User: How can a small protein grip a site that combines an exposed strand edge, whose backbone needs hydrogen-bond partners, with a greasy surface beside it? The target is bacterial glucose 1-dehydrogenase 1.

Target sequence: MQISLQQQVALVTGASSGIGAGAAKALAAAGAAVVLNYNSQAAPAEALAAQINANGGRALAIGGDVSKEADVERLFAQTLDAFGHLDILVANSGLQKDANLVDMSLEDWNTVIGVNLTGQFLCARAAVRIFNRQGVRDGVSRAAGKIIHMSSVHQVIPWPGM

Starting minibinder: MRRRRVRRLDPESPEFDEDGNVLEVPLFESDDQRITGRLTRISENINELEITVEILGDEPDLADVGEAILVMLELAELRAN

Backbone model:
């Protein structure tokens, strides 16, 4: 049975492309209202939100750098202003980078990991605070909230017989 | 290329542990990607889901990623009291 997310609100971080955009599409197709967060690429996120809305869904693109506390506070406040609730957070931190491992300095690594982990922490904390205030919403979901952490790993596929 | 999808909607599988957690749910497996999930209880009414996408080909299959998310959300509903 396919799940229905009618009456639920999802916030997807890093939603302008890739895994985040795919998550947003799927949540909207299942009936959720979806906030698509982006940092620097507004146009793709806005285009995806418009596509979802044109197909009868409910979507809104909101910019913000999730590694910054004030941006996160505003993002979650704007989500509540738009849709009244929050039921699902998809924390798509972008832990996967295109950087070549052998060329990445330890300093570069620490910066990327620190920023991405901070963003997941700040968003998870904001979401849990809302979930605790809301409680379980009868007839909508048995859970007060769901937090989805996305991670991805590129793998070099070894040749057979090596 | 062969796709194989594992879906966990049956209460008999996966086995919830005594705290209501599921430590590994194989969701999709193909030549191009492998997707697994984990469900843990943060509190009585809040579930944490981890979805790991291992990209084996050139790019992820975003439809499969979306489906994996929906399967894990369904699992969270089955777990809830």
């Amino acid at each position: 049975m396919q799940i229905s997310l009618q009456q639920q609100v999802a916030l997807v971080t890093g939603a302008s492309s890739g895994i985040g955009a795919g998550a947003a599409k799927a949540l909207a197709a299942a009936g959720a209202a979806v906030v698509l967060n982006y940092n620097s690429q507004a146009a793709p996120a806005e285009a995806l939100a418009a596509q979802i809305n044109a197909n009868g869904g409910r979507a809104l693109a909101i910019g913000g750098d999730v590694s910054k506390e004030a941006d996160v506070e505003r993002l979650f406040a704007q989500t509540l202003d738009a849709f009244g609730h929050l039921d699902i957070l998809v924390a798509n931190s972008g832990l996967q980078k295109d950087a070549n491992l052998v060329d990445m300095s330890l300093e570069d690594w620490n910066t990327v990991i620190g920023v991405n982990l901070t963003g997941q922490f700040l968003c998870a904390r904001a979401a849990v605070r809302i979930f605790n205030r809301q409680g379980v919403r009868d007839g909508v979901s048995r859970a007060a909230g769901k937090i989805i952490h996305m991670s991805s790993v590129h793998q070099v596929i070894p040749w057979p017989g090596m | 290329m062969r796709r194989r999808r594992v879906r966990r909607l049956d209460p008999e599988s996966p086995e919830f542990d005594e705290d209501g957690n599921v430590l590994e749910v194989p969701l999709f497996e193909s030549d191009d990607q492998r997707i697994t999930g984990r469900l843990t209880r943060i509190s009585e009414n809040i579930n944490e889901l981890e979805i790991t996408v291992e990209i084996l080909g050139d790019e992820p299959d975003l439809a499969d990623v979306g489906e994996a998310i929906l399967v894990m959300l369904e699992l969270a509903e089955l777990r809830a009291n």

Reply: The design pairs its third strand with target residues Gly145 to Val153 and lays a helix over the neighboring nonpolar side chains. All structures and binding effects here are computed, so they are plausible estimates rather than measurements. Each round mutates the reference, the best binder so far.

User: Round one is Ile46Lys+Leu62Thr. Ile46 touches target Phe131, and Leu62 touches target Gly18 and Ile19. What happens?

Reply: The pair is predicted to be harmless, and a tie leaves the reference unchanged. The binder shifts, with Lys46 losing steady contact and Thr62 keeping only target Gly18. Binder Glu48 takes over target Phe131, perhaps compensating.

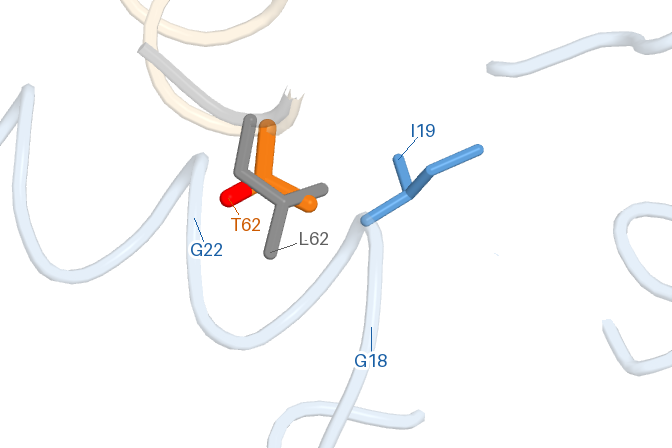
Leu62Thr, with the old side chain gray, the new one orange, and target Gly18, Ile19 and Gly22 blue. Throughout, dashed lines are the polar contacts of just the one model drawn; only those that persist from model to model count as bonds in the text.

User: What about Arg5Gln+Glu77Tyr? Arg5 has no lasting partner, while Glu77 hydrogen-bonds to target Ser141 and Arg142.

Reply: The predicted effect is neutral. Gln5 stays unengaged and Tyr77 only grazes target Arg142 and Ala143, suggesting those bonds are dispensable.

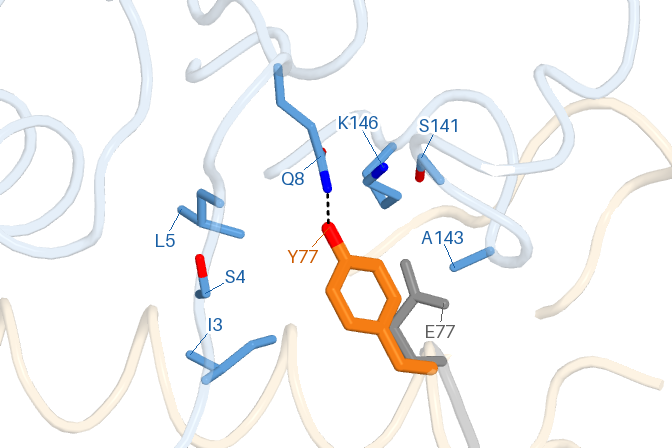
Glu77Tyr near target Ser141, Ala143 and Lys146.

User: And Leu70Phe+Leu73Ser? Leu70 meets target Ile3 and Ala30; Leu73 sits among target Leu5, Ile88, Lys146 and Ile148.

Reply: This is predicted to destabilize the complex greatly. Phe70 keeps its partners and adds target Gln2, but Ser73 hardly reaches its neighbors. A small polar residue may leave that pocket underfilled, though neither mutation is tested alone.

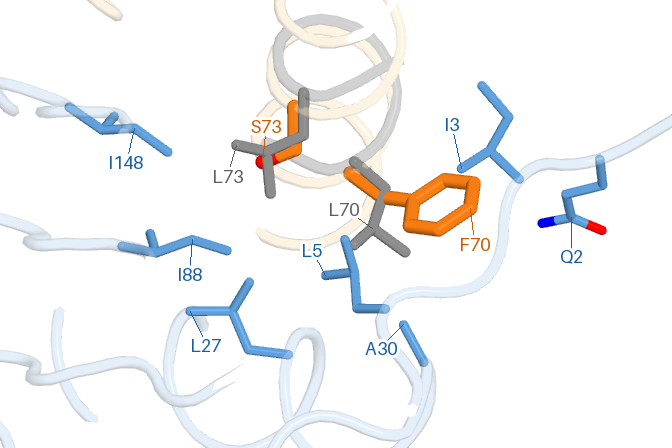
Leu70Phe+Leu73Ser among target Ile3, Leu5, Ala30, Ile88 and Ile148.

User: How does Asn47His+Val53Thr fare? Both original residues pair with the target backbone, and Val53 also contacts target Ile19 and Ser152.

Reply: It is expected neither to help nor to hurt. Both keep their pairing. Thr53 loses the packing but adds a hydrogen bond to the backbone of target Ser151, possibly an even trade.

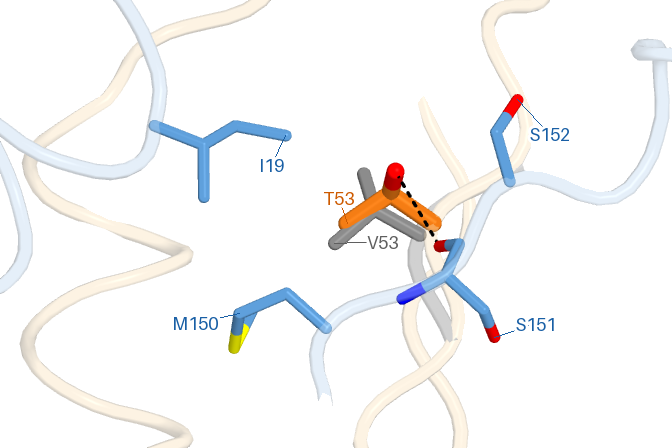
Val53Thr beside target Ile19, Ser151 and Ser152.

User: What of Leu73Tyr+Glu77Tyr, replacing the leucine against target Ile88 and the glutamate bonded to target Ser141?

Reply: It is a far poorer predicted binder. No reliable placement emerges, so there are no contacts to explain why.

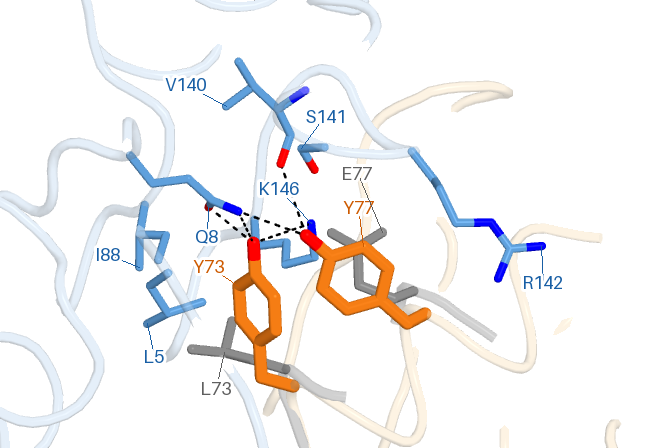
Leu73Tyr+Glu77Tyr with target Leu5, Ile88, Ser141 and Lys146.

User: Binder Leu49 pairs with target Ile147 and His149 and leans on target Ile148. What does Leu49Ala do?

Reply: It is predicted to be harmless. Alanine loses the side-chain contact but keeps the backbone bonds, which may suffice here.

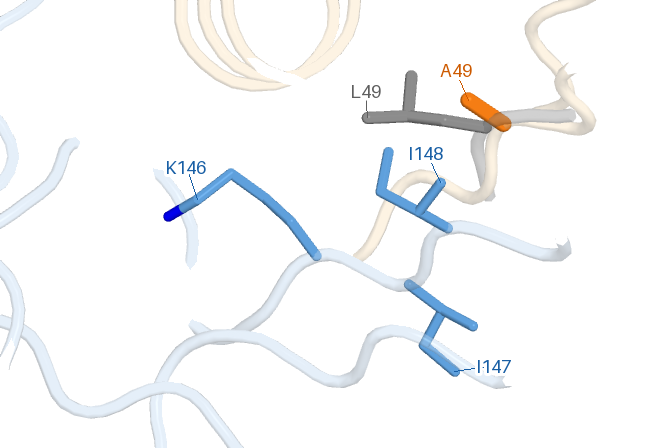
Leu49Ala opposite target Lys146, Ile147 and Ile148.

User: And Leu49Val+Leu73Tyr, where both leucines touch target Ile148?

Reply: Predicted binding is about level. Val49 retains its contacts, while Tyr73 lies against target Ile3, Leu5, Ile88 and Lys146 and hydrogen-bonds to target Gln8. Tyrosine can evidently fit here, so the double-tyrosine result may reflect that particular combination.

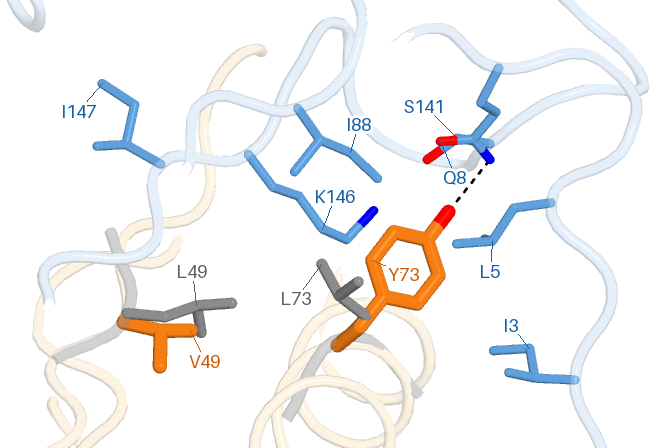
Leu49Val+Leu73Tyr with target Leu5, Gln8, Ile88 and Lys146.

User: Next is Ile55Val. Ile55 pairs with target Val153 and rests on target His154.

Reply: The predicted effect is neutral. Valine keeps both contacts and also pairs with target Gln155, so the missing carbon seems unimportant.

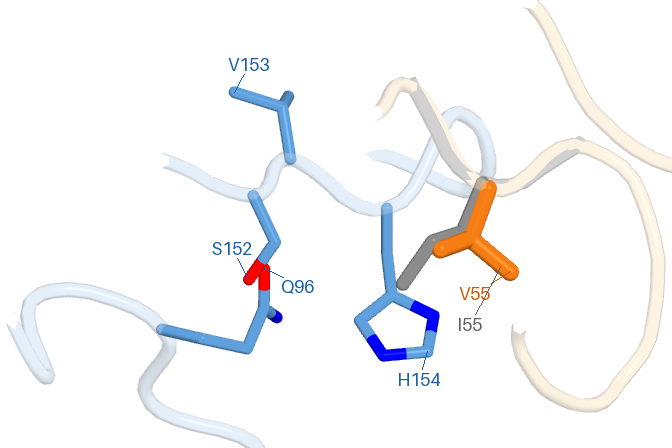
Ile55Val near target Val153 and His154.

User: What about Arg5Lys+Val53Ala, changing the unengaged arginine and the valine against target Ile19 and Ser152?

Reply: This is expected to hurt. Lys5 finds no steady partner, and Ala53 keeps only backbone bonds. Threonine lost the same packing without penalty, but it offered an extra hydrogen bond and a branched, strand-favoring shape. Alanine offers neither, a plausible cause that this pair cannot isolate.

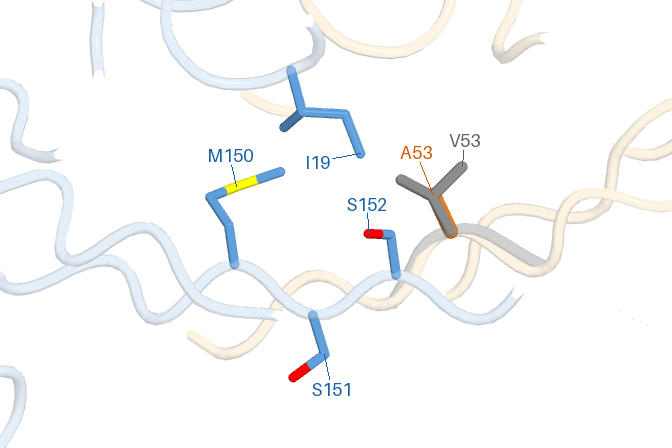
Val53Ala beside target Ile19, Met150 and Ser152.

User: How about Leu49Ile, at the strand position resting on target Ile148?

Reply: It is predicted to stabilize the complex and becomes the reference. The partners are unchanged, so contacts do not explain the gain. Isoleucine may help by combining leucine's bulk with valine's preference for strands.

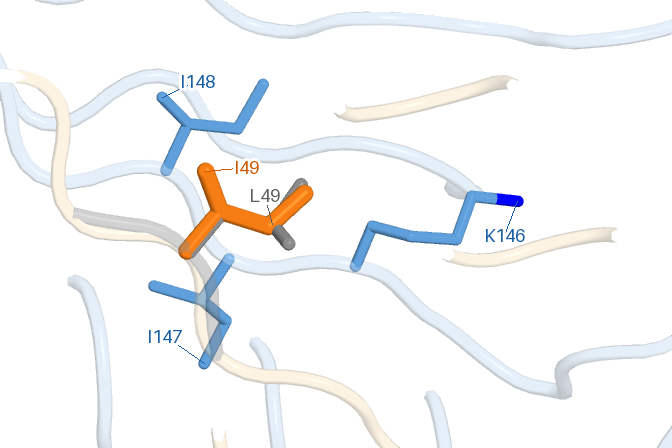
Leu49Ile opposite target Lys146, Ile147 and Ile148.

User: Binder Ile51 lies against target Ile148 and Met150. What follows from Ile51Val?

Reply: It is predicted to be harmless. Valine lets go of target Ile148, but its backbone pairing and contact with target Met150 appear sufficient.

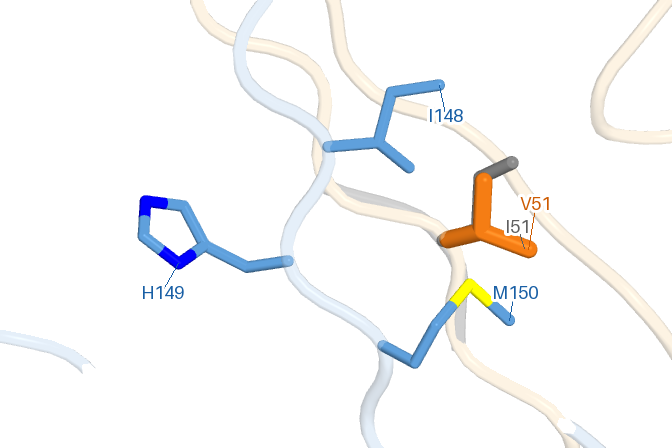
Ile51Val with target Ile148, His149 and Met150.

User: And Glu48Asp+Glu50Phe? Glu48 lies against target His149 and hydrogen-bonds to it, whereas Glu50 only brushes it.

Reply: The predicted effect is negative. Asp48 moves to target Phe131 and Gly145, and Phe50 covers target Ile147 and His149. Backbone partners change too, suggesting that the strand slips about two residues along the target.

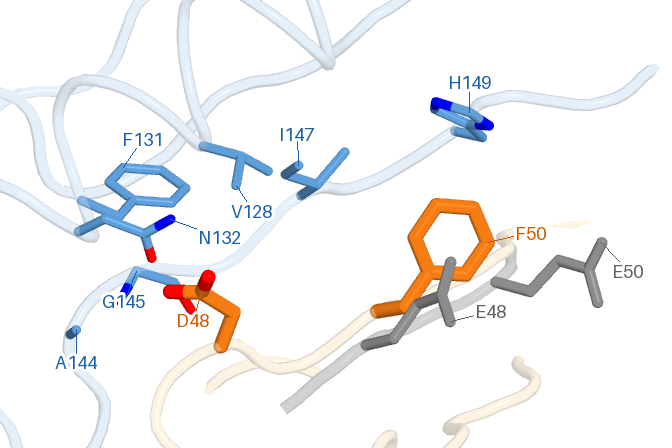
Glu48Asp+Glu50Phe, with the old binder overlaid on the new pose, near target Phe131, Gly145, Ile147 and His149.

User: What does Glu48Asp do alone, shortening that partner of target His149?

Reply: It is predicted to be harmful by itself. Asp48 again turns to target Phe131 and Gly145, and the pairing slips similarly. Glutamate's longer reach to the histidine probably helps hold the strands in register.

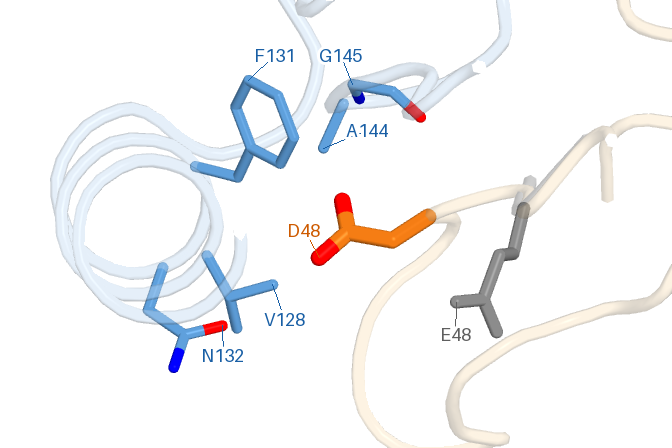
Glu48Asp, with the old binder overlaid on the new pose, near target Phe131, Asn132 and Gly145.

User: Next is Asn47Phe+Ile55Tyr. Asn47 pairs with target Gly145 and Ile147; Ile55 pairs with target Val153 and Gln155 and touches target His154.

Reply: This is a better predicted binder, and both mutations join Leu49Ile in the reference. With pairing intact, Phe47 adds contact with target Ala143, and Tyr55 lies against target Val153 and His154. Nearby, binder Leu56 reaches target Pro158. The rings may cover more surface at both ends of the strand, though neither can be credited separately.

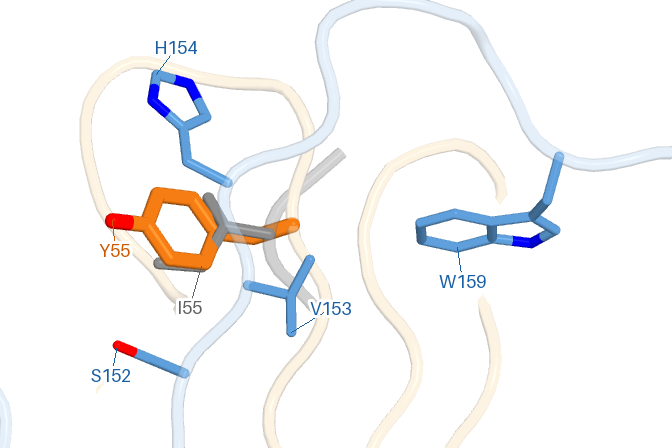
Ile55Tyr near target Val153, His154 and Trp159.

User: What about Asn45Ser+Ile69Val? Asn45 contacts target Val136, Ala144 and Gly145; Ile69 touches target Ala23 and Met150.

Reply: Little change in binding is expected. Ser45 keeps only a backbone bond to target Ala144, and Val69 exchanges target Ala23 for Leu27. New contacts elsewhere may offset the losses.

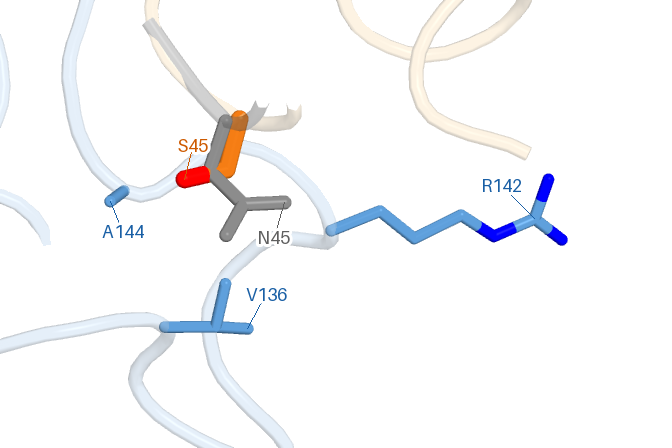
Asn45Ser beside target Val136, Arg142 and Ala144.

User: And Glu50Val+Gly57Ala? Glu50 skims target His149 and Ser151, and the backbone of Gly57 bonds to target His154.

Reply: The pair is predicted to be harmless. Val50 settles against target His149 and Ala57 preserves the bond, which presumably needs no particular side chain.

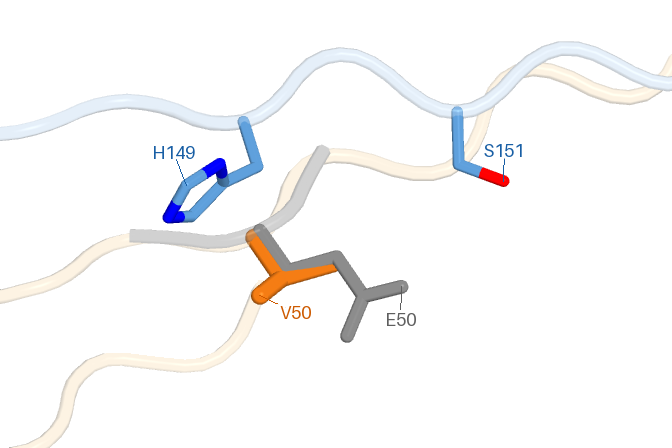
Glu50Val with target His149 and Ser151.

User: How does Ile49Ala+Leu56Phe fare? Ile49 rests on target Ile148, and Leu56 on target Gln155, Pro158 and Trp159.

Reply: The predicted effect is neutral, so the reference stands. Ala49 keeps only backbone bonds and Phe56 loses target Trp159. The contacts do not explain why giving up isoleucine costs so little here.

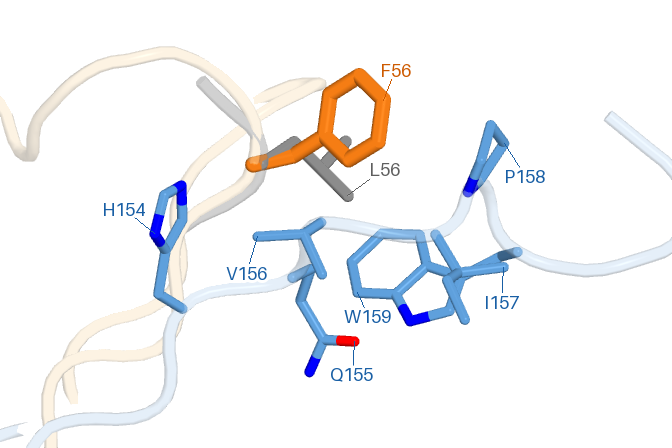
Leu56Phe near target Gln155, Pro158 and Trp159.

User: Which design comes out best, and what does this target want?

Reply: The best predicted binder carries Asn47Phe+Leu49Ile+Ile55Tyr: MRRRRVRRLDPESPEFDEDGNVLEVPLFESDDQRITGRLTRISENIFEIEITVEYLGDEPDLADVGEAILVMLELAELRAN

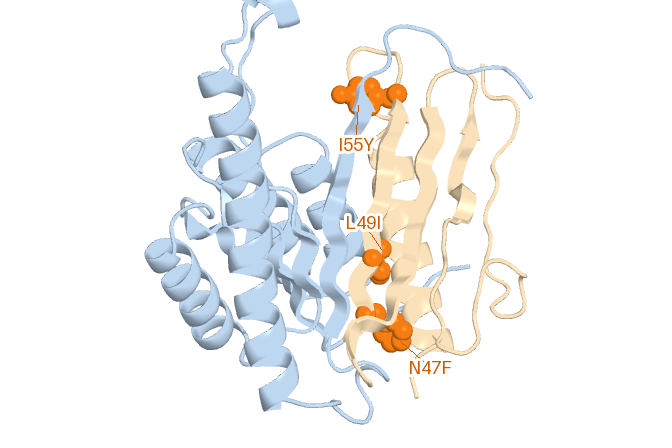
The final complex, with the target pale blue, the binder pale orange and side chains that differ from the start as orange spheres.

The predictions favor a binder strand paired in register with target Gly145 to Gln155, using the backbones of binder positions 47, 49, 51, 53 and 55. Along it they favor Glu48 reaching target His149, isoleucine at 49 against target Ile148, and aromatic residues at 47 and 55, taken together. Position 51 accepts isoleucine or valine against target Met150, and 53 accepts valine or threonine.

On the binder helix, they favor keeping nonpolar cover from positions 69, 70 and 73, with enough bulk at 73 to reach target Leu5 and Ile88. Binder positions 45, 46, 57 and 62 appear more forgiving.

They disfavor aspartate at 48 and the pair containing alanine at 53, and most strongly the helix combinations Leu70Phe+Leu73Ser and Leu73Tyr+Glu77Tyr.